# Editing an antibody against a YafQ family toxin

The starting design is an antibody Fv, modelled with its heavy chain making nearly all the contact with a type II toxin-antitoxin system YafQ family toxin from Weissella.

Target sequence: MYEIKFSKRFLKDIDNLQFDFNLSQQEIRMAKNEIFDAVDMLAENGTLPAEYFDHELKERPWVGFNEFHVFSDLLVVYFRIDAKQRIRMVRIRNHSNLRQGEE

Starting design: VH: EVQLVQSGAEVKKPGDSLKISCKGSGYTFIAFSIGWVRQKPGKGLEWMGIIDSRTGEIRYSPSSLGQVSISVDKSISTAYLQWSSLKASDTAMYYCARSLWFWDGGRLRLRIVYWGQGTLVTVSS VL: QSVLTQPPSVSAAPGQKVTISCSGSNSNIGSNDVSWYQQLPETAPKLLIYENSKRQSGIPDRFSGSKSGTSATLGITGLQTGDEADYYCGTVDDSIDAYVFGTGTKVTVL

Modelled complex:
Amino acid sequence: MYEIKFSKRFLKDIDNLQFDFNLSQQEIRMAKNEIFDAVDMLAENGTLPAEYFDHELKERPWVGFNEFHVFSDLLVVYFRIDAKQRIRMVRIRNHSNLRQGEE
Amino acid sequence: EVQLVQSGAEVKKPGDSLKISCKGSGYTFIAFSIGWVRQKPGKGLEWMGIIDSRTGEIRYSPSSLGQVSISVDKSISTAYLQWSSLKASDTAMYYCARSLWFWDGGRLRLRIVYWGQGTLVTVSS
Amino acid sequence: QSVLTQPPSVSAAPGQKVTISCSGSNSNIGSNDVSWYQQLPETAPKLLIYENSKRQSGIPDRFSGSKSGTSATLGITGLQTGDEADYYCGTVDDSIDAYVFGTGTKVTVL
């Protein structure tokens, strides 16, 4: 079982879903539920089912991080330390802004 | 439990219209896409296209474009495959499949994970 | 037609190993992740392998996948009568921006 840590920025991204994605209020609730269901699966199993497209990122700024998908363009970025069974939830991005900024 | 339940078998004549359905349950329907795959008698699998259940965005295979219509009614968690005029060559098993697809830097990403039971369509002259 | 070529059939005795090849090009297998599907007689396909070598949940470890260059391979060890089925590879083809399946391979358990 993995210990999950939520970064301050990840929690802010959750609060900003409506502004960062073109979603209705119902869709925002569904997205949050799907995100946290996926986090629960990561905590329990350390892995996600195939449909989430969970994979390691190979390009800056995210080399060594993982991402999975909720909807086609809602990307959840996280970092894993398997030796400590720890996962840190980092950001929620879309494909157009995934690599923007100097973070 | 994820389930995709398709409408029943169809026996049609050339020129008939037809709309077959695929109802998803046990998951957040708008979070994933529905793809369609056909299998002609004694032949392999042929991907026909896919629809984003939330946005309605569609990608057709080159052979299916202009030949069939894919649609979704997200209020009842149902995707459809539709012909305006069937041909005898449309005789096949049609599968819907829960998938995820997106464009990443101009490249198509697509994964097919769960399959419906299939709908047999027979078009006899 | 499919752009991914598989042998039409392979066969072996129970307990033996079979391998199924899937030959493509740079625009499909060479650039994209490969999945493998099992279709038991009179049933819908099911996902076995995704991302070239990852097993879907519930798939035993005697099923394995690999990719090299423009070719992919499905391996089945400890062959059982219940493995008698058609097997398909699949991937995205960048040249047509569509999903493509292989020609299919029938596995027969002798």

Antibody residues carry H: (heavy) or L: (light) and are numbered sequentially along each chain; target residues have no prefix. CDR-H1 lies against the helical residues E27, M30 and E34 and the loop residue F71, which CDR-H2 also reaches. CDR-H3 covers A50, E51, F53 and H69.

All structures and effects here are computed, by comparing modelled interfaces, rather than measured. Each step is compared with the working design, the best so far, and edits are kept only where stated.

## Step 1: A to W at position H:31, L to Y at position H:110

Problem: What do new aromatics in CDR-H1 and CDR-H3 bring?

Solution: The design ranks lower. H:A31 packs on E34 and F71, with a backbone hydrogen bond to F71. Tryptophan adds E27, M30 and A31 but loses that bond, and H:T28 and H:D52 lose theirs, suggesting crowding. Either residue at H:110 only grazes F53.

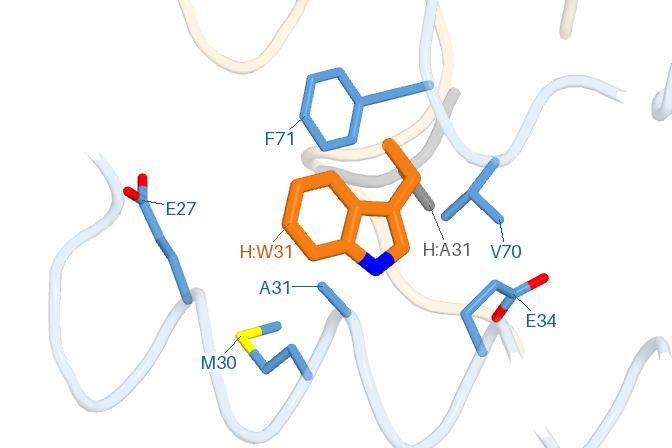
A to W at H:31 near M30, E34 and F71, with the old side chain gray, the new orange and the target blue. Here and below, any dashes link polar atoms that lie close in one sampled model; the text follows the consensus of the predictions, so the two can differ.

## Step 2: L to I at position H:100, Y to Q at position L:50

Problem: How do a reshaped CDR-H3 side chain and a polar framework residue fare?

Solution: This is a much poorer predicted binder, with no reliable placement on the target. H:L100 had rested on F53 and H69, and L:Y50 on A50. Either edit could be responsible.

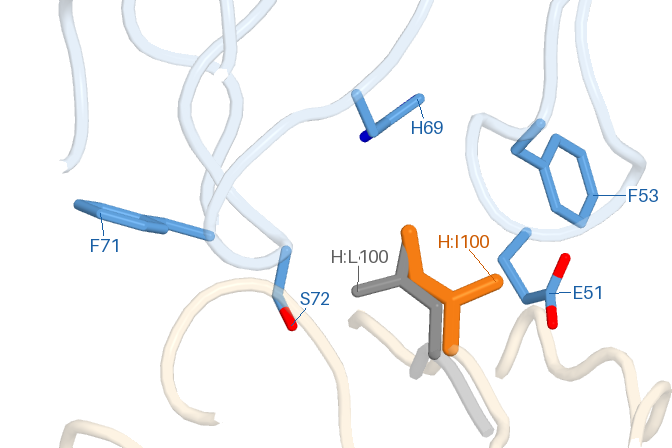
L to I at H:100 near F53 and H69.

## Step 3: L to Y at position H:110, Y to L at position L:50

Problem: What if CDR-H3 gains a ring and the light framework loses one?

Solution: The pair is expected to hurt. H:110 still skims F53, and leucine meets A50 as tyrosine did, so the contacts leave the drop unexplained.

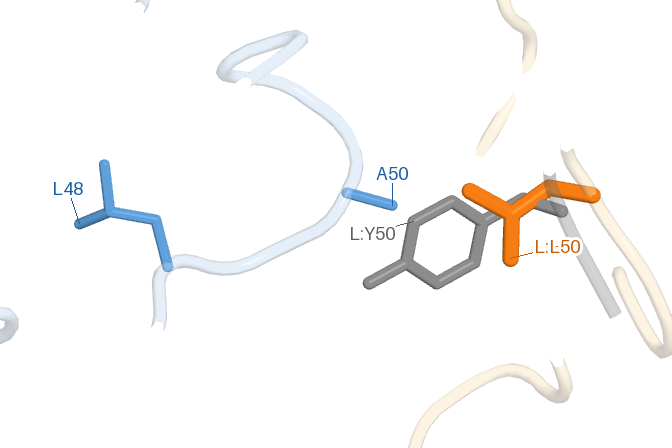
Y to L at L:50 near L48 and A50.

## Step 4: F to Y at position H:32, L to W at position H:110

Problem: What about a hydroxyl in CDR-H1 and a bulkier CDR-H3?

Solution: Binding is less likely, by the model. H:Y32 retains phenylalanine's packing on E51 and hydrogen-bonds to E34, but H:A31 loses E34. H:W110 remains peripheral. The new bond may merely trade against packing.

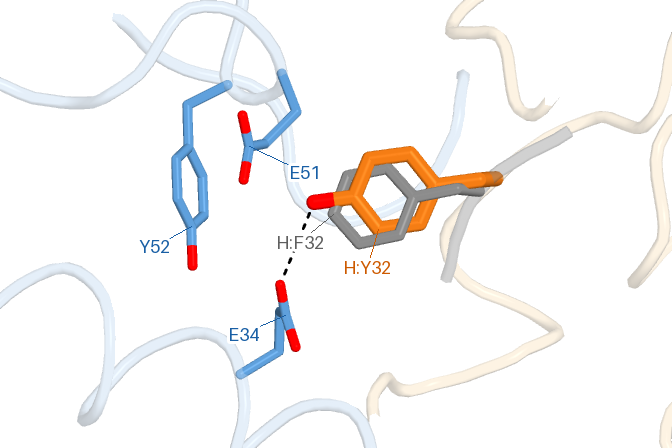
F to Y at H:32 near E34 and E51.

## Step 5: F to L at position H:102, R to G at position H:111

Problem: What happens when two CDR-H3 side chains shrink?

Solution: The design ranks far lower, and its pose is uncertain. H:F102 had touched F53, H69, S72 and H95, while H:R111 packed on A50 and F53 and bonded to the A50 backbone. Both edits plausibly weaken the hold around F53.

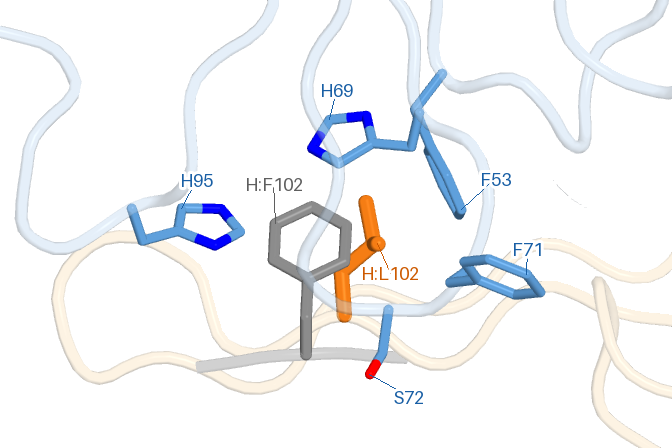
F to L at H:102 near F53, H69 and H95.

## Step 6: R to V at position H:111, V to K at position H:113

Problem: Can CDR-H3 carry its positive charge two positions along?

Solution: The model finds binding far less likely and settles on no dependable pose. Valine cannot reproduce arginine's bond to A50, and lysine replaces a compact contact with A50 and E51. Either might matter.

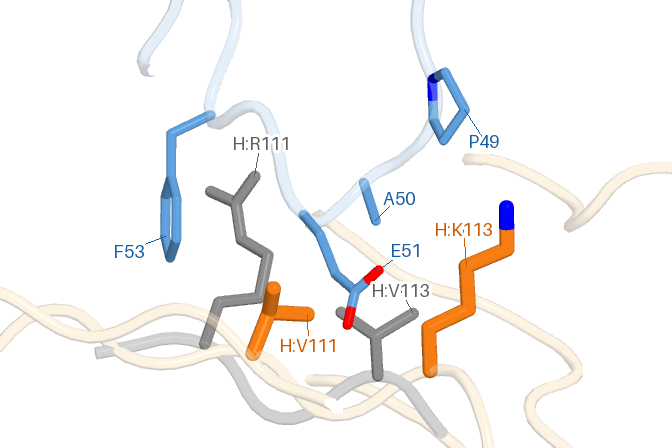
R to V at H:111 and V to K at H:113 near A50, E51 and F53.

## Step 7: R to Y at position H:54, R to I at position H:109

Problem: What follows from neutralizing an arginine in each of CDR-H2 and CDR-H3?

Solution: A much poorer predicted binder results, without a trustworthy pose. H:R54 had lain against L23, E27 and F71, and H:R109 against F53. Losing positive charge may be costly on this acidic surface.

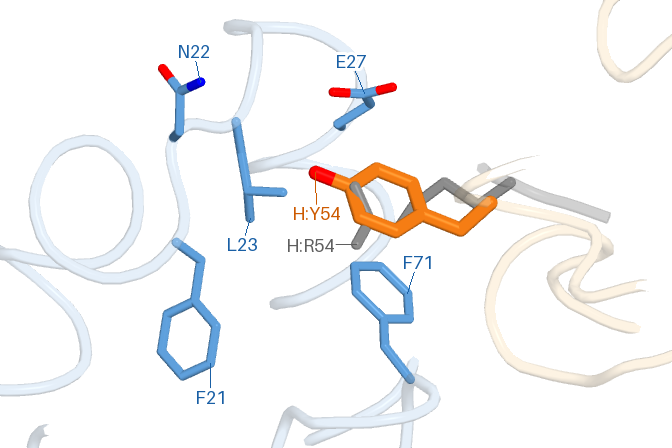
R to Y at H:54 near L23, E27 and F71.

## Step 8: A to I at position H:31

Problem: How does a branched hydrocarbon suit CDR-H1?

Solution: It is expected to help, and joins the working design. Isoleucine keeps alanine's packing on E34 and F71 and adds the strand residue V70, while H:R54 gains a salt bridge to D73. A snugger fit apparently outweighs losing the F71 backbone bond, the H:T28 bond to E34 and H:R98 packing on E51.

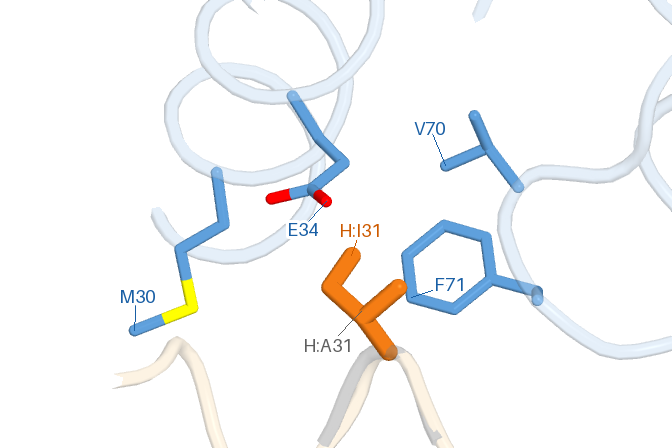
A to I at H:31 near E34, V70 and F71.

## Step 9: L to A at position H:100, Y to W at position H:114

Problem: What if one CDR-H3 residue shrinks while another grows?

Solution: The design ranks higher, and both edits are kept. H:100 exchanges H69 for E51 while holding F53, and H:R54 forms a salt bridge with E27. H:114 goes from brushing E51 to no stable contact. Alanine may let the loop settle differently, though neither edit is isolated.

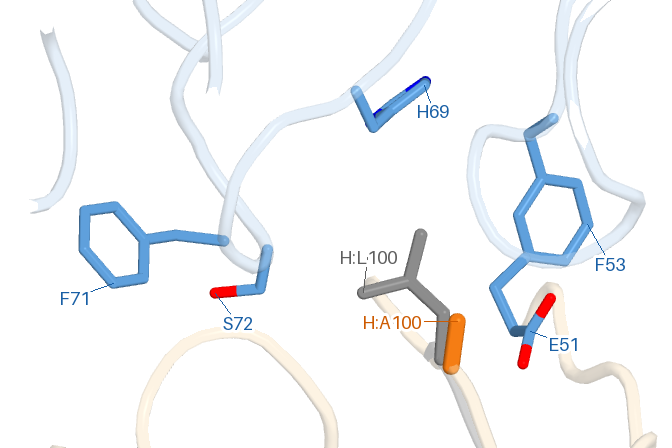
L to A at H:100 near E51, F53 and H69.

## Step 10: I to L at position H:31, R to W at position H:111

Problem: How do an isomer in CDR-H1 and an indole in CDR-H3 fare?

Solution: They are expected to hurt greatly. Leucine packs much like isoleucine. Tryptophan retains the A50 backbone bond but shifts its packing from A50 toward H69. H:W101 gains a bond to S72, while H:F32 loses Y52, H:A100 loses E51 and H:R54 loses its N22 backbone bond. Bulk or lost charge could contribute.

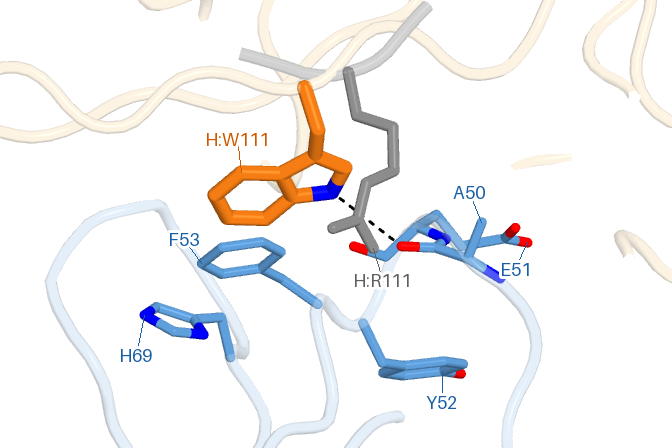
R to W at H:111 near A50, F53 and H69.

## Step 11: R to K at position H:98, F to H at position H:102

Problem: What comes of a slimmer cation and a polar ring in CDR-H3?

Solution: This is a better predicted binder, so both edits carry forward. Lysine preserves the E51 salt bridge and adds packing there. Histidine, like phenylalanine, meets F53, H69 and S72, perhaps suiting that partly polar patch. H:I31 touches V70, and H:R54 loses its E27 bridge. The credit cannot be divided.

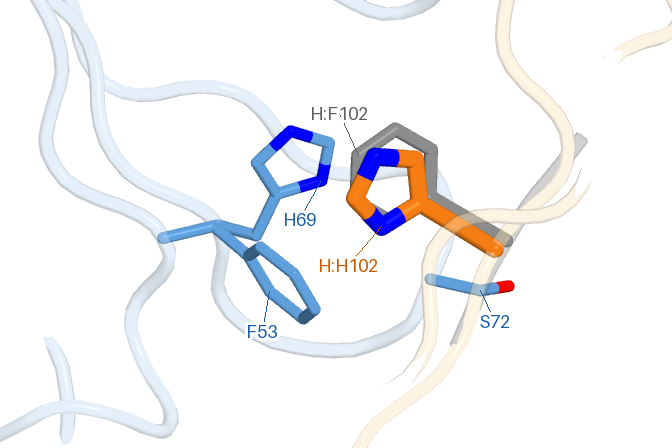
F to H at H:102 near F53, H69 and S72.

## Step 12: V to Y at position H:113

Problem: What does a large aromatic do late in CDR-H3?

Solution: The design ranks far lower. Valine simply packs on E51; tyrosine packs on A50 too and bonds to both backbones. However, H:K98 and H:A100 stop packing on E51, and H:F32 loses Y52. The ring seems to displace its neighbors.

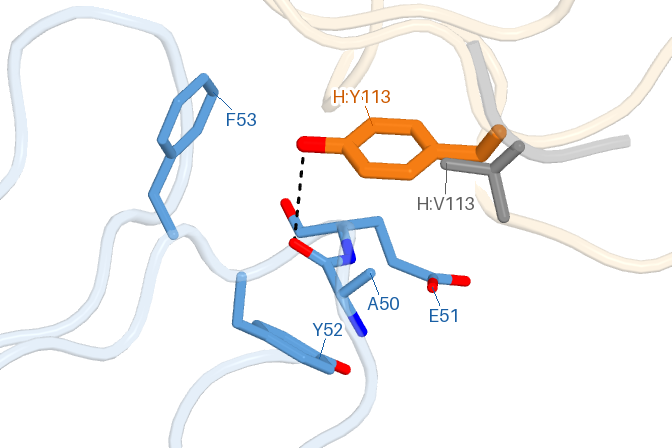
V to Y at H:113 near A50, E51 and Y52.

## Step 13: T to V at position H:28, E to R at position L:51

Problem: What if CDR-H1 drops a hydroxyl and CDR-L2 reverses a charge?

Solution: Binding becomes much less likely, by the model. Valine meets M30 as threonine did, L:51 goes from grazing D54 to bonding with its backbone, and H:D52 bonds to S72. These contacts do not explain the fall.

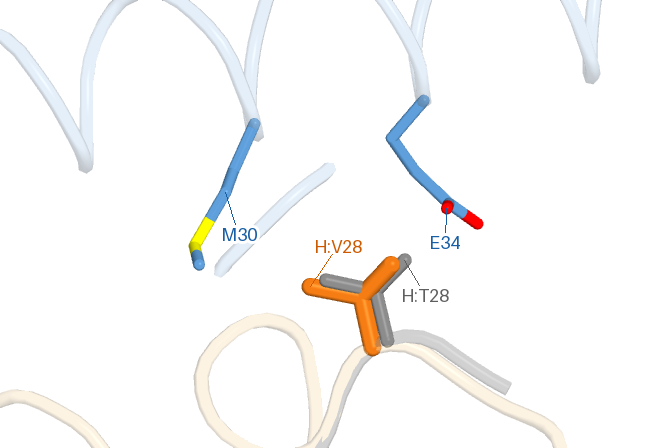
T to V at H:28 near M30 and E34.

## Step 14: I to R at position H:31

Problem: How does a long cation suit CDR-H1?

Solution: It makes a far poorer predicted binder. Arginine forms a salt bridge with E34 and bonds to Y52 and the V70 backbone. Yet isoleucine's V70 packing disappears, as does that of H:T28 on M30, H:F32 on Y52 and H:K98 on E51. Polar bonds may not repay burying a charge and disturbing the fit.

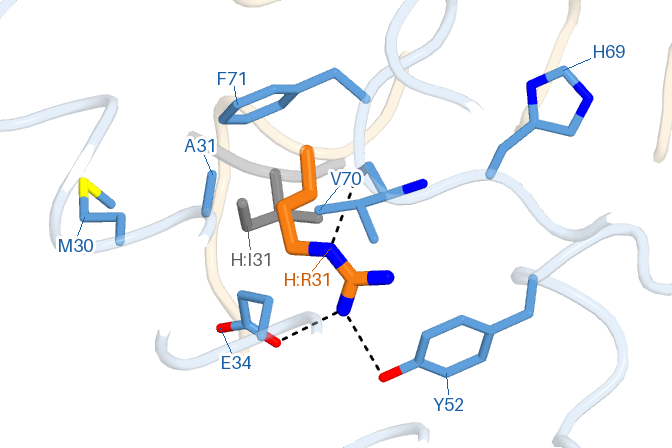
I to R at H:31 near E34, Y52 and V70.

## Step 15: I to A at position H:31, F to Y at position H:32

Problem: What does alanine beside tyrosine do for CDR-H1?

Solution: The pair is expected to hurt badly. Alanine retains only F71, and tyrosine trades Y52 for E34. Both H:Y32 and H:T28 bond to E34, but H:I30 loses E27 and F71, and H:K98 stops packing on E51. The loop probably sits less snugly.

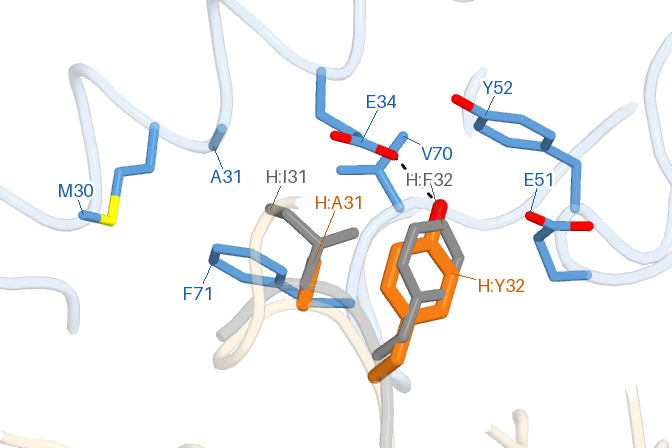
I to A at H:31 and F to Y at H:32 near E34, Y52 and F71.

## Step 16: I to A at position H:31, R to Q at position H:111

Problem: How does a smaller CDR-H1 residue combine with a neutral amide in CDR-H3?

Solution: The design ranks lower. Alanine gives up V70; glutamine keeps A50 and F53 but lacks arginine's backbone bond. Either loss could outweigh the neighbors' new contacts with E34 and E27.

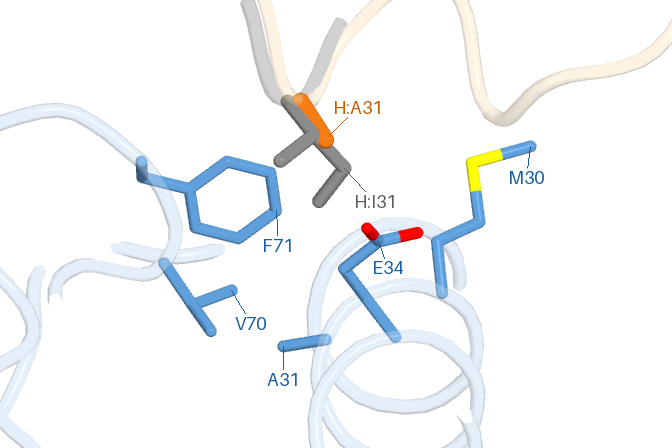
I to A at H:31 near E34, V70 and F71.

## Step 17: I to W at position H:31

Problem: How does tryptophan, alone, compare with isoleucine in CDR-H1?

Solution: It is less likely to bind, by the model. The ring spreads across L23, E27, M30 and A31 but abandons V70, while H:T28 loses M30 and H:I30 loses F71. It appears to take over its neighbors' space.

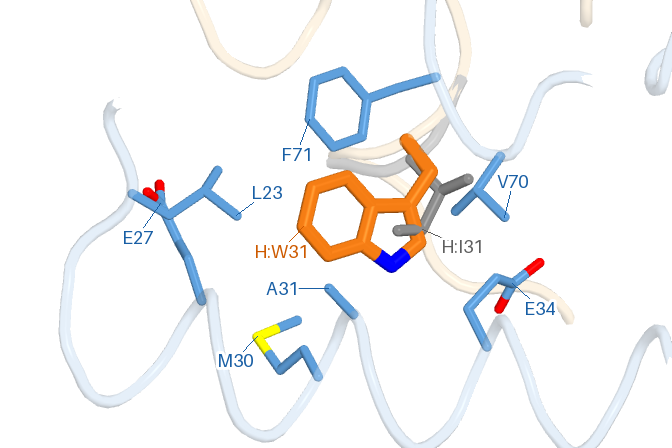
I to W at H:31 near M30, V70 and F71.

## What this target wants

The best design combines steps 8, 9 and 11, carrying H:I31, H:K98, H:A100, H:H102 and H:W114. It ranks far higher than the start, with a confidently predicted interface.

Final design: VH: EVQLVQSGAEVKKPGDSLKISCKGSGYTFIIFSIGWVRQKPGKGLEWMGIIDSRTGEIRYSPSSLGQVSISVDKSISTAYLQWSSLKASDTAMYYCAKSAWHWDGGRLRLRIVWWGQGTLVTVSS VL: QSVLTQPPSVSAAPGQKVTISCSGSNSNIGSNDVSWYQQLPETAPKLLIYENSKRQSGIPDRFSGSKSGTSATLGITGLQTGDEADYYCGTVDDSIDAYVFGTGTKVTVL

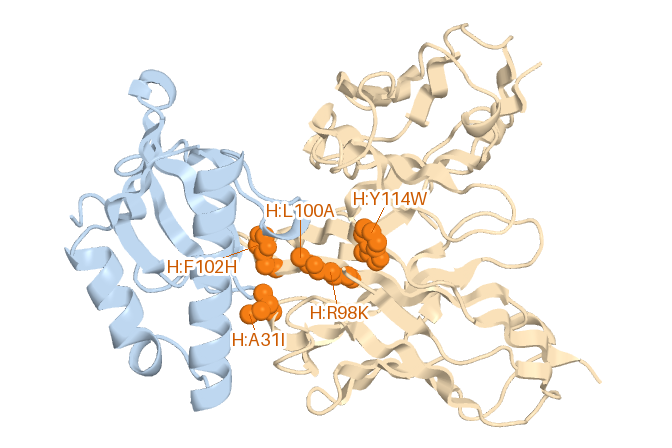
The whole final complex, target pale blue and binder pale orange, with changed side chains as orange spheres.

The predictions favor hydrophobic packing around V70 and F71, from H:I30 and especially H:I31, the only gain traced to a single edit. Around E51 and F53, they favor phenylalanine at H:32, a cation at H:98, compact residues at H:100 and H:113, and a ring at H:102. They also support keeping H:R111 for the A50 backbone, H:R54 near E27 and D73, and H:R109 on F53, though these were only edited in pairs.

They disfavor tryptophan or arginine at H:31 and tyrosine at H:113. Extra contacts are not expected to help when they cost the neighboring residues their packing.